Client: What surface does this minibinder cover on Immunity protein 26, from a Bacillales polymorphic toxin system?

The target sequence: MAEKKRRRRIKLGDVYAIPLPNGKYAFGRRFKDAGIGIYKHIGENIEDIPETEDYQFIVGVYDSVLKSENWTVVDNRSFESEDDAFPPPQCVIDPISGEYSVYHKGEMRKATKAECEGMEIAAVWDEHHIIDRIMGEDKWHRDPYL

The starting binder, 65 residues long: MKRVELNPDHTLVGADVAFEEFDGEPALVYILTFEDEDGEEWTATVPIIPEHPNTWDPADVILER

In silico complex, binder last:
């Protein structure tokens, strides 16, 4: 069999190895709220896993990306608390008014543009969005009202 | 449940954000409310995606009531 299809549940704290077009590996840790935290560390091979919990970005990701044959679970790292398992607050933009809100842990509240500066814009990412961002071709996470 | 495609007679009158399933996958979505010419309300659910995080492709909007 040239390739083995993996059947797995998505588990909180699972660390995925993400093959990159340059032959290296990025790594991603599963958060709550469909989140994935992409580590700053880039490995030269699949065994060169991150040693610290330093992320370059944390975004929402489709479950189908994590269930793919391309991304391999290489570790599991429990969060110290339930609060640590949630992605940081994310900015939401009202499509009618253009007003800003903050989404966090299932809650929405009104916010200012200034409060949203530096936050991810809430969205659900596909594989190519994530890889493009890791590879420095990031055109996906900008505020359309800037 | 009735379903119609979005057309120019529909006016967007509301939007909310929720974390729920879209096509069997968890996603952040807009839950959109439209009014038709008769003042009837219709809803649609669209994922919030990085290409256009404050809008959607009109061709993908299916209104339900």
């Amino acid at each position: 069999m040239a390739e083995k299809k993996r059947r797995r549940r998505i588990k909180l704290g699972d660390v995925y190895a993400i093959p990159l077009p340059n032959g290296k590996y990025a790594f991603g840790r599963r958060f709550k709220d469909a989140g994935i935290g992409i580590y700053k560390h880039i490995g030269e091979n699949i065994e060169d896993i991150p040693e610290t919990e330093d992320y370059q970005f944390i975004v929402g990701v489709y479950d189908s990306v994590l269930k793919s044959e391309n991304w391999t679970v290489v570790d599991n790292r429990s969060f110290e608390s339930e609060d640590d398992a949630f992605p940081p607050p994310q900015c939401v933009i009202d499509p009618i008014s253009g007003e800003y809100s903050v989404y966090h842990k299932g809650e929405m509240r009104k916010a200012t543009k200034a409060e949203c500066e530096g936050m991810e814009i809430a969205a659900v990412w596909d594989e190519h969005h994530i890889i493009d961002r890791i590879m420095g071709e990031d055109k996906w996470h900008r505020d359309p009202y800037l | 449940m009735k379903r119609v495609e979005l057309n120019p007679d529909h006016t967007l009158v509301g939007a909310d954000v929720a974390f729920e399933e879209f096509d069997g996958e968890p996603a952040l979505v807009y839950i959109l409310t439209f009014e038709d010419e008769d003042g009837e309300e219709w809803t649609a659910t669209v994922p919030i995606i990085p290409e256009h995080p404050n809008t959607w492709d009109p061709a993908d909007v299916i209104l339900e009531r």

Consultant: It covers a largely nonpolar patch of target strands and loops, including Val92 to Ile96, Tyr103 and Ile121 to Trp125. Around that lie the target's Asp33, Tyr62 to Ser64, His129 and Trp140. Every structure and outcome here is a computer prediction, with no lab measurement behind it.

Client: Call the best design so far the parent sequence. Does G14K weaken or strengthen its binding?

Consultant: It strengthens predicted binding, so Lys14 joins the parent sequence. At this position in the binder's second strand, both glycine and lysine only graze target Ile96, so direct contact doesn't explain the gain. Replacing a flexible glycine may steady the strand.

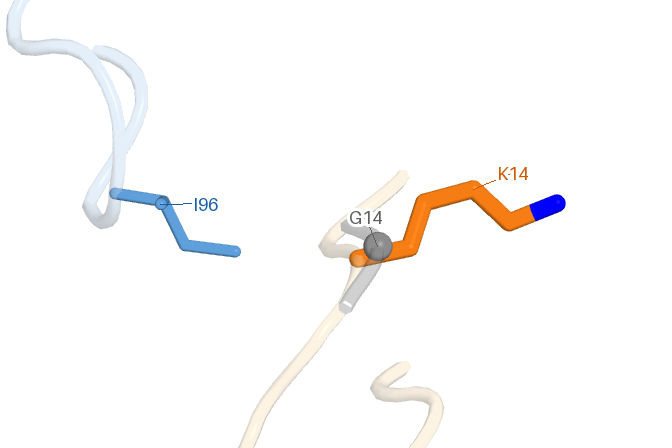
G14K beside target Ile96, with the old side chain in gray, the new one in orange and target residues in blue. Here and below, any dashes link polar atoms that lie close in one sampled model; the description keeps to bonds found in a majority of the models.

Client: If P47V/I48M were built, would it beat the parent sequence?

Consultant: Probably not; it is predicted to fall far short. Binder Pro47, in the fourth strand, hardly reaches the target, but the adjoining loop residue Ile48 rests on target Ala123 and shares a backbone hydrogen bond with Val124. The variant cannot be placed reliably, and neither change can be blamed alone.

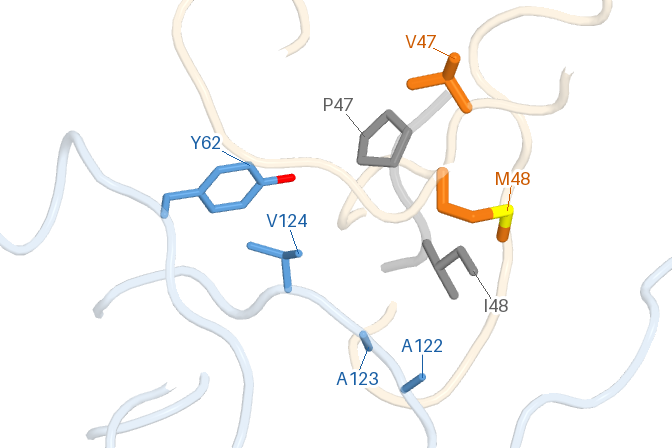
P47V/I48M with target Tyr62, Ala122, Ala123 and Val124.

Client: I'm tempted to drop A27L. Would I miss a better binder?

Consultant: No, drop it; predicted binding declines. Ala27, in the binder's third strand, sits against target Val124. Leucine keeps that contact and reaches Tyr62, but binder Glu25 loses a hydrogen bond to target Ser64, and binder Pro26 leaves target Asp63. The extra bulk seems to displace its neighbors.

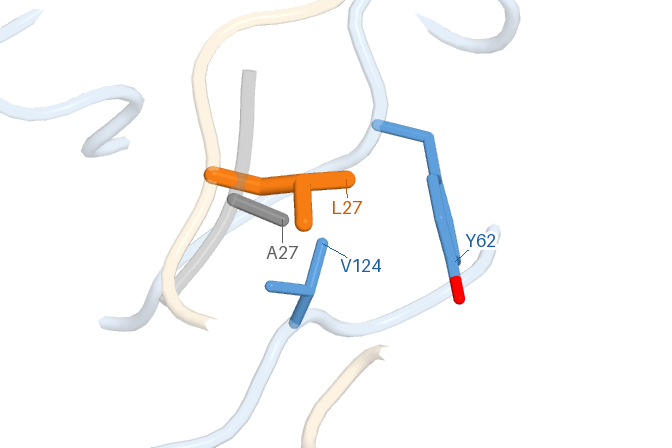
A27L with target Tyr62 and Val124.

Client: What would you anticipate from F19E?

Consultant: A steep decline in predicted binding. Phe19, in the binder's second strand, lies against target Asp33 and Ala34, whereas the glutamate variant has no dependable bound structure. Losing the ring and putting a negative charge near an aspartate could both hurt.

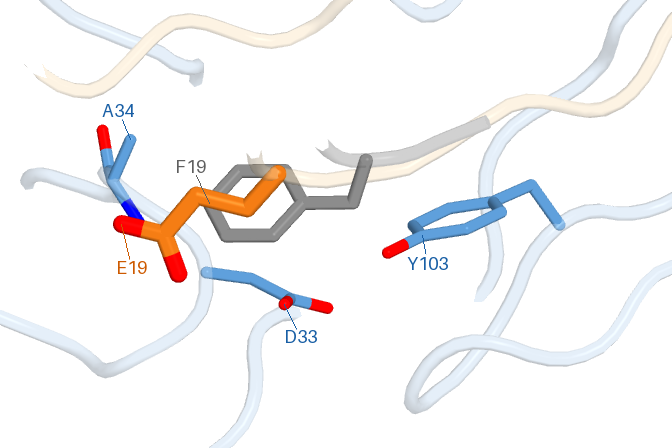
F19E with target Asp33, Ala34 and Tyr103.

Client: Does L28F weaken or strengthen binding?

Consultant: It strengthens modelled binding and is carried forward. In the parent sequence, this third-strand leucine contacts target Tyr103. Phenylalanine keeps that and also covers target Ala122 and Ala123, so its broad ring plausibly fits well between the tyrosine and those small side chains.

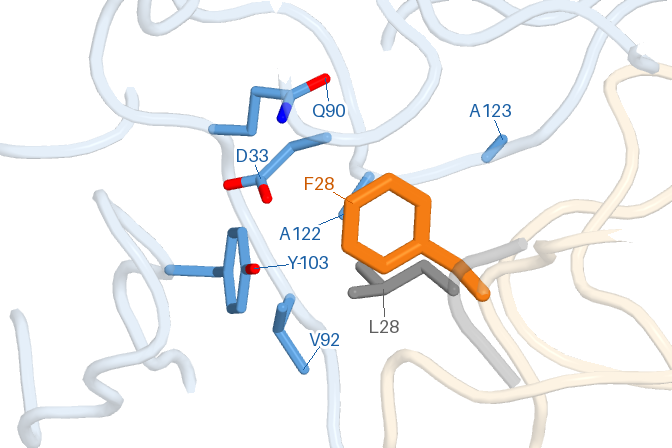
L28F with target Asp33, Gln90, Val92, Tyr103, Ala122 and Ala123.

Client: Would an A15W variant beat the parent sequence?

Consultant: Probably not; it is expected to fall short. Ala15, in the binder's second strand, already touches target Pro95 and Ile96. Tryptophan reaches no new partner, and its bulk may be awkward to accommodate there.

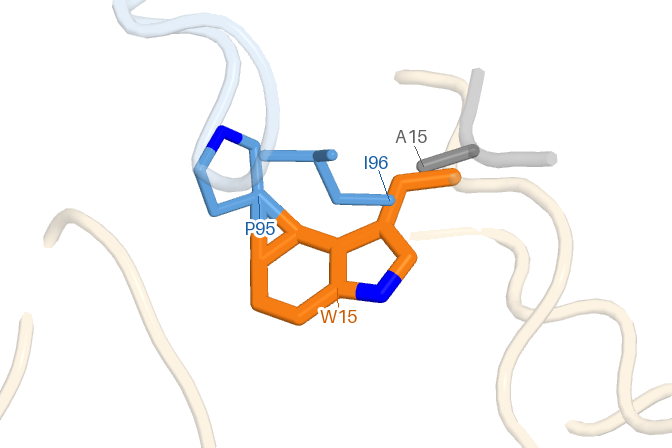
A15W with target Pro95 and Ile96.

Client: If I leave F19R/Y30K off the panel, do I miss a better binder?

Consultant: No, leave it off; computed binding drops sharply. Binder Arg19 makes a salt bridge with target Asp33 and hydrogen bonds to its backbone, but loses Ala34. In the binder's third strand, Lys30 still touches target Pro95 but lacks the tyrosine's hydrogen bond to the Ile93 backbone. The new charge pair apparently cannot offset removing both aromatic rings, though their separate costs are unknown.

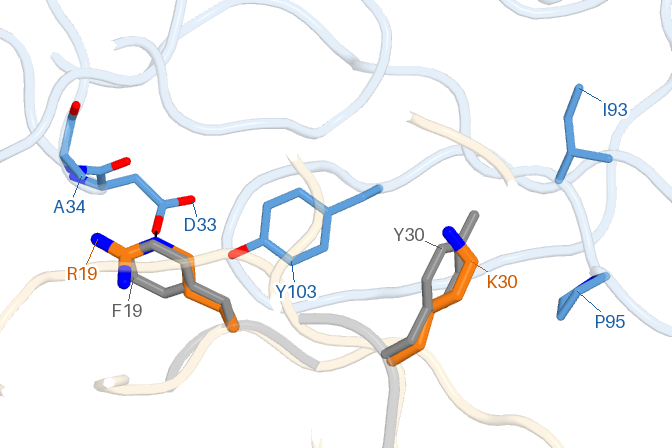
F19R/Y30K with target Asp33, Ala34, Ile93, Pro95 and Tyr103.

Client: What outcome would you expect for E25N/F28N?

Consultant: Essentially no change in predicted binding, so the parent sequence stands. In the binder's third strand, Asn25 keeps glutamate's hydrogen bonds to the backbone of target Asp63 and Ser64, though not to the serine side chain. Binder Asn28 retains target Tyr103 and Ala122 but loses Ala123. Enough contact may survive that, in this pairing, the ring is dispensable.

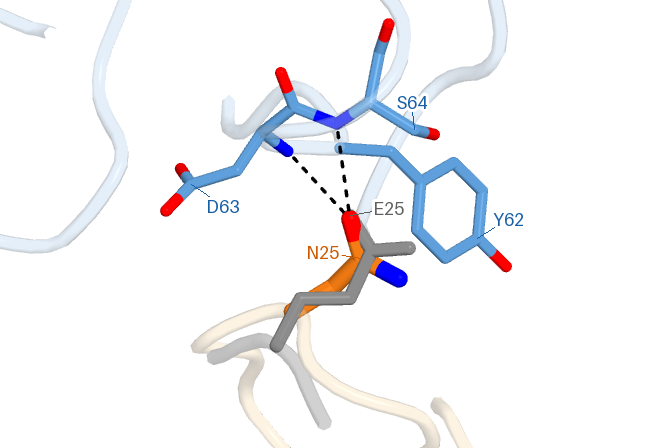
E25N with target Tyr62, Asp63 and Ser64.

Client: Is binding weaker or stronger with Y30W/N54T?

Consultant: Stronger, by prediction, and both changes enter the parent sequence. Binder Trp30 gives up the hydrogen bond to target Ile93 but spreads over Val92, Ile93 and Pro95. In the binder's loop, Thr54 keeps asparagine's contact with target Ile93 and adds Pro95. Fuller coverage of this nonpolar stretch is a likely reason, although the trial doesn't separate the two changes.

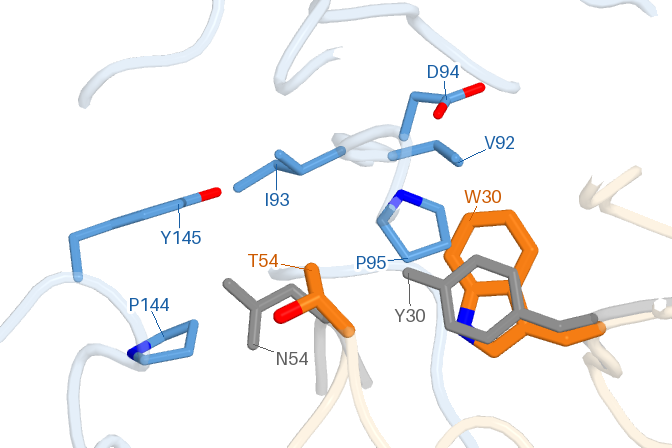
Y30W/N54T with target Val92, Ile93, Asp94, Pro95, Pro144 and Tyr145.

Client: Supposing P47R/I48Y were made, would it outdo the parent sequence?

Consultant: Probably not; its predicted binding is far worse. No trustworthy arrangement on the target emerges, so the new contacts are unknown. These larger side chains may disturb the backbone pairing of binder Ile48 with target Val124, or losing the proline may reshape the segment. Either could also account for P47V/I48M.

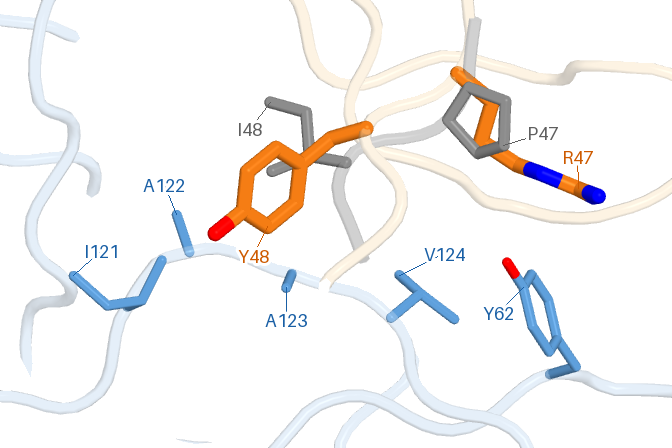
P47R/I48Y with target Tyr62 and Ile121 to Val124.

Client: Would skipping A15N/F28V mean missing a better binder?

Consultant: No, skip it; modelled binding falls steeply. Binder Asn15 touches target Pro95 as alanine does, while binder Val28 keeps target Ala122 and Ala123 but loses Tyr103. Binder Trp30 also slips off target Ile93. Valine may be too short, since leucine, phenylalanine and asparagine all reach that tyrosine, but a polar amide against the proline could also be responsible.

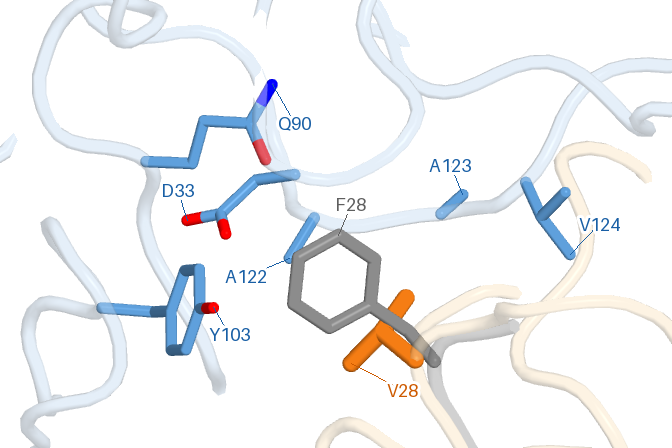
F28V with target Asp33, Gln90, Tyr103 and Ala122 to Val124.

Client: What do you anticipate with I49V?

Consultant: Essentially the same predicted binding, so isoleucine stays. Either residue in this binder loop only skims target Tyr62, Ala123 and Val124, which suggests the trimmed carbon contributes little.

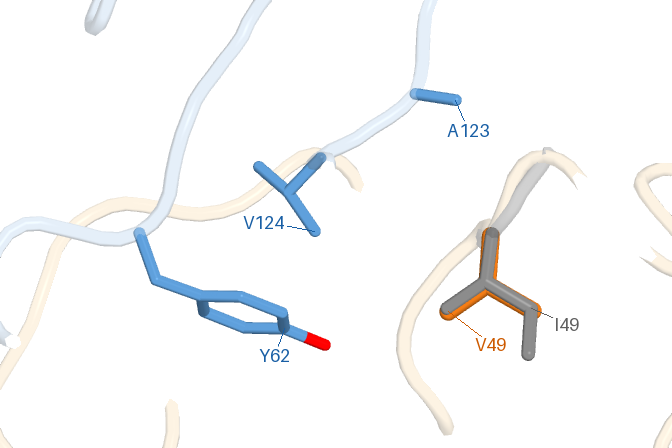
I49V with target Tyr62, Ala123 and Val124.

Client: Does E25M weaken or strengthen binding?

Consultant: Neither; the prediction holds steady, and binder Glu25 remains. Methionine loses the hydrogen bonds to target Asp63 and Ser64 but lies against both, and against Tyr62. Those bonds may add little net benefit in competition with water, or packing may replace them.

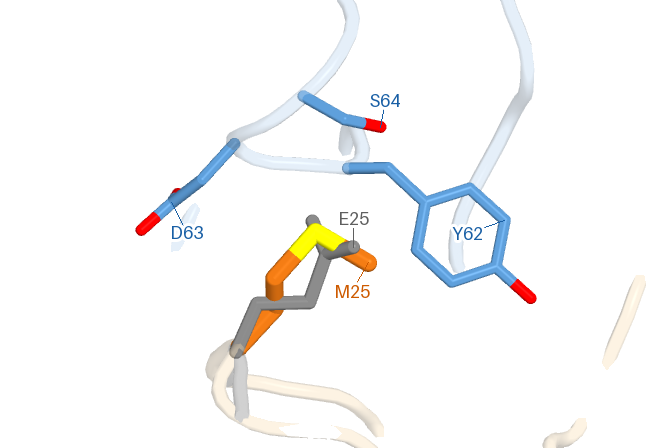
E25M with target Tyr62, Asp63 and Ser64.

Client: If E51I were built, would it beat the parent sequence?

Consultant: Probably not; they are predicted to be even, so it isn't adopted. Glu51, in a binder loop, hydrogen bonds to target His129 and leans on both His129 and Trp140. Isoleucine keeps the contact with both rings, which seems to suffice without the bond.

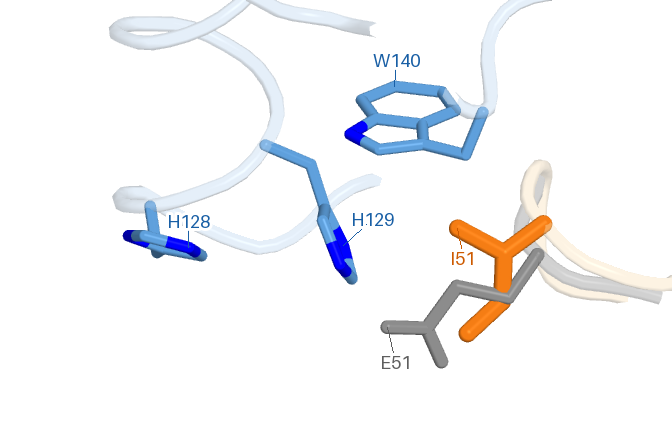
E51I with target His128, His129 and Trp140.

Client: I'm inclined to drop P53I. Would that cost me a better binder?

Consultant: No, it is expected to bind about the same, and the parent sequence is unchanged. Proline and isoleucine in this binder loop both meet target Ile121, apparently offering it comparable nonpolar surfaces.

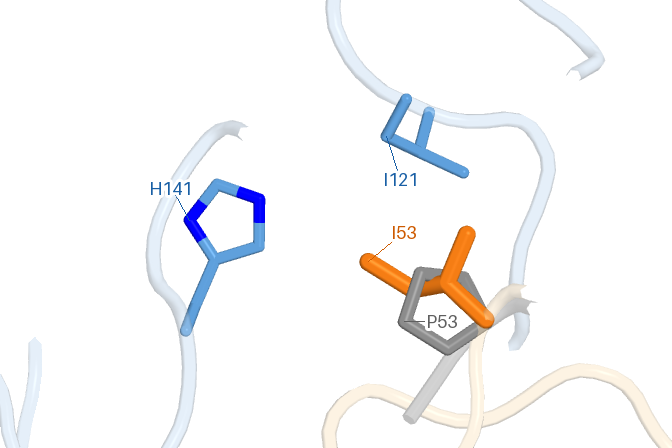
P53I with target Ile121 and His141.

Client: What outcome would you anticipate for I49M?

Consultant: Essentially no change in computed binding, so binder Ile49 stays. Its glancing contact gives way to a methionine with no consistent target partner. The backbone hydrogen bond between binder Ile48 and target Val124 also disappears, so losing that bond alone is unlikely to explain the paired changes at binder positions 47 and 48.

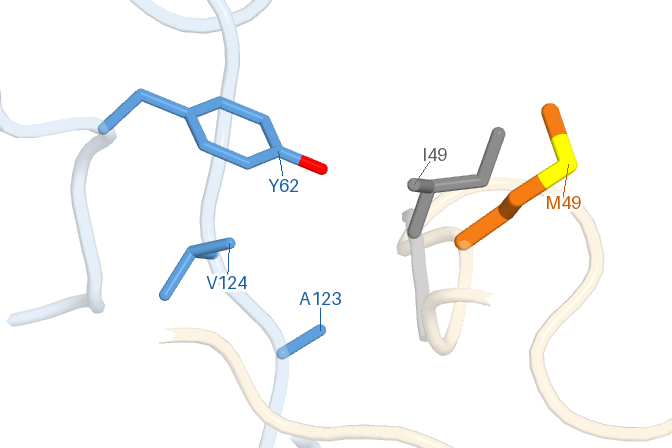
I49M with target Tyr62, Ala123 and Val124.

Client: Which design comes out best overall?

Consultant: The one carrying G14K/L28F/Y30W/N54T. It is predicted to bind far better than the starting design, and its interface is modelled with confidence.

Its sequence: MKRVELNPDHTLVKADVAFEEFDGEPAFVWILTFEDEDGEEWTATVPIIPEHPTTWDPADVILER

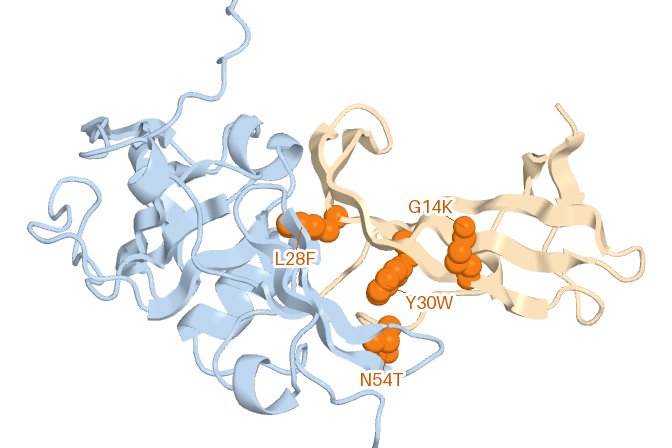
The whole final complex, with the target in pale blue, the binder in pale orange and side chains that differ from the start as orange spheres.

Client: So what does this target want from a binder?

Consultant: The predictions favor aromatic side chains on the binder's strands: Phe19 by target Asp33, Ala34 and Tyr103, Phe28 across target Tyr103, Ala122 and Ala123, and Trp30, together with Thr54 in the loop, over target Val92, Ile93 and Pro95. They also favor lysine over glycine at binder position 14, small alanines at 15 and 27, and an intact Pro47 and Ile48 pair. Binder positions 25, 49, 51 and 53 tolerate the substitutions tried, even where hydrogen bonds are lost.

They argue against bulk at binder positions 15 and 27, charged replacements for Phe19 alone or alongside one at 30, and the combination of Asn15 with Val28. Overall, well-fitted nonpolar coverage appears to matter more here than any single hydrogen bond or salt bridge.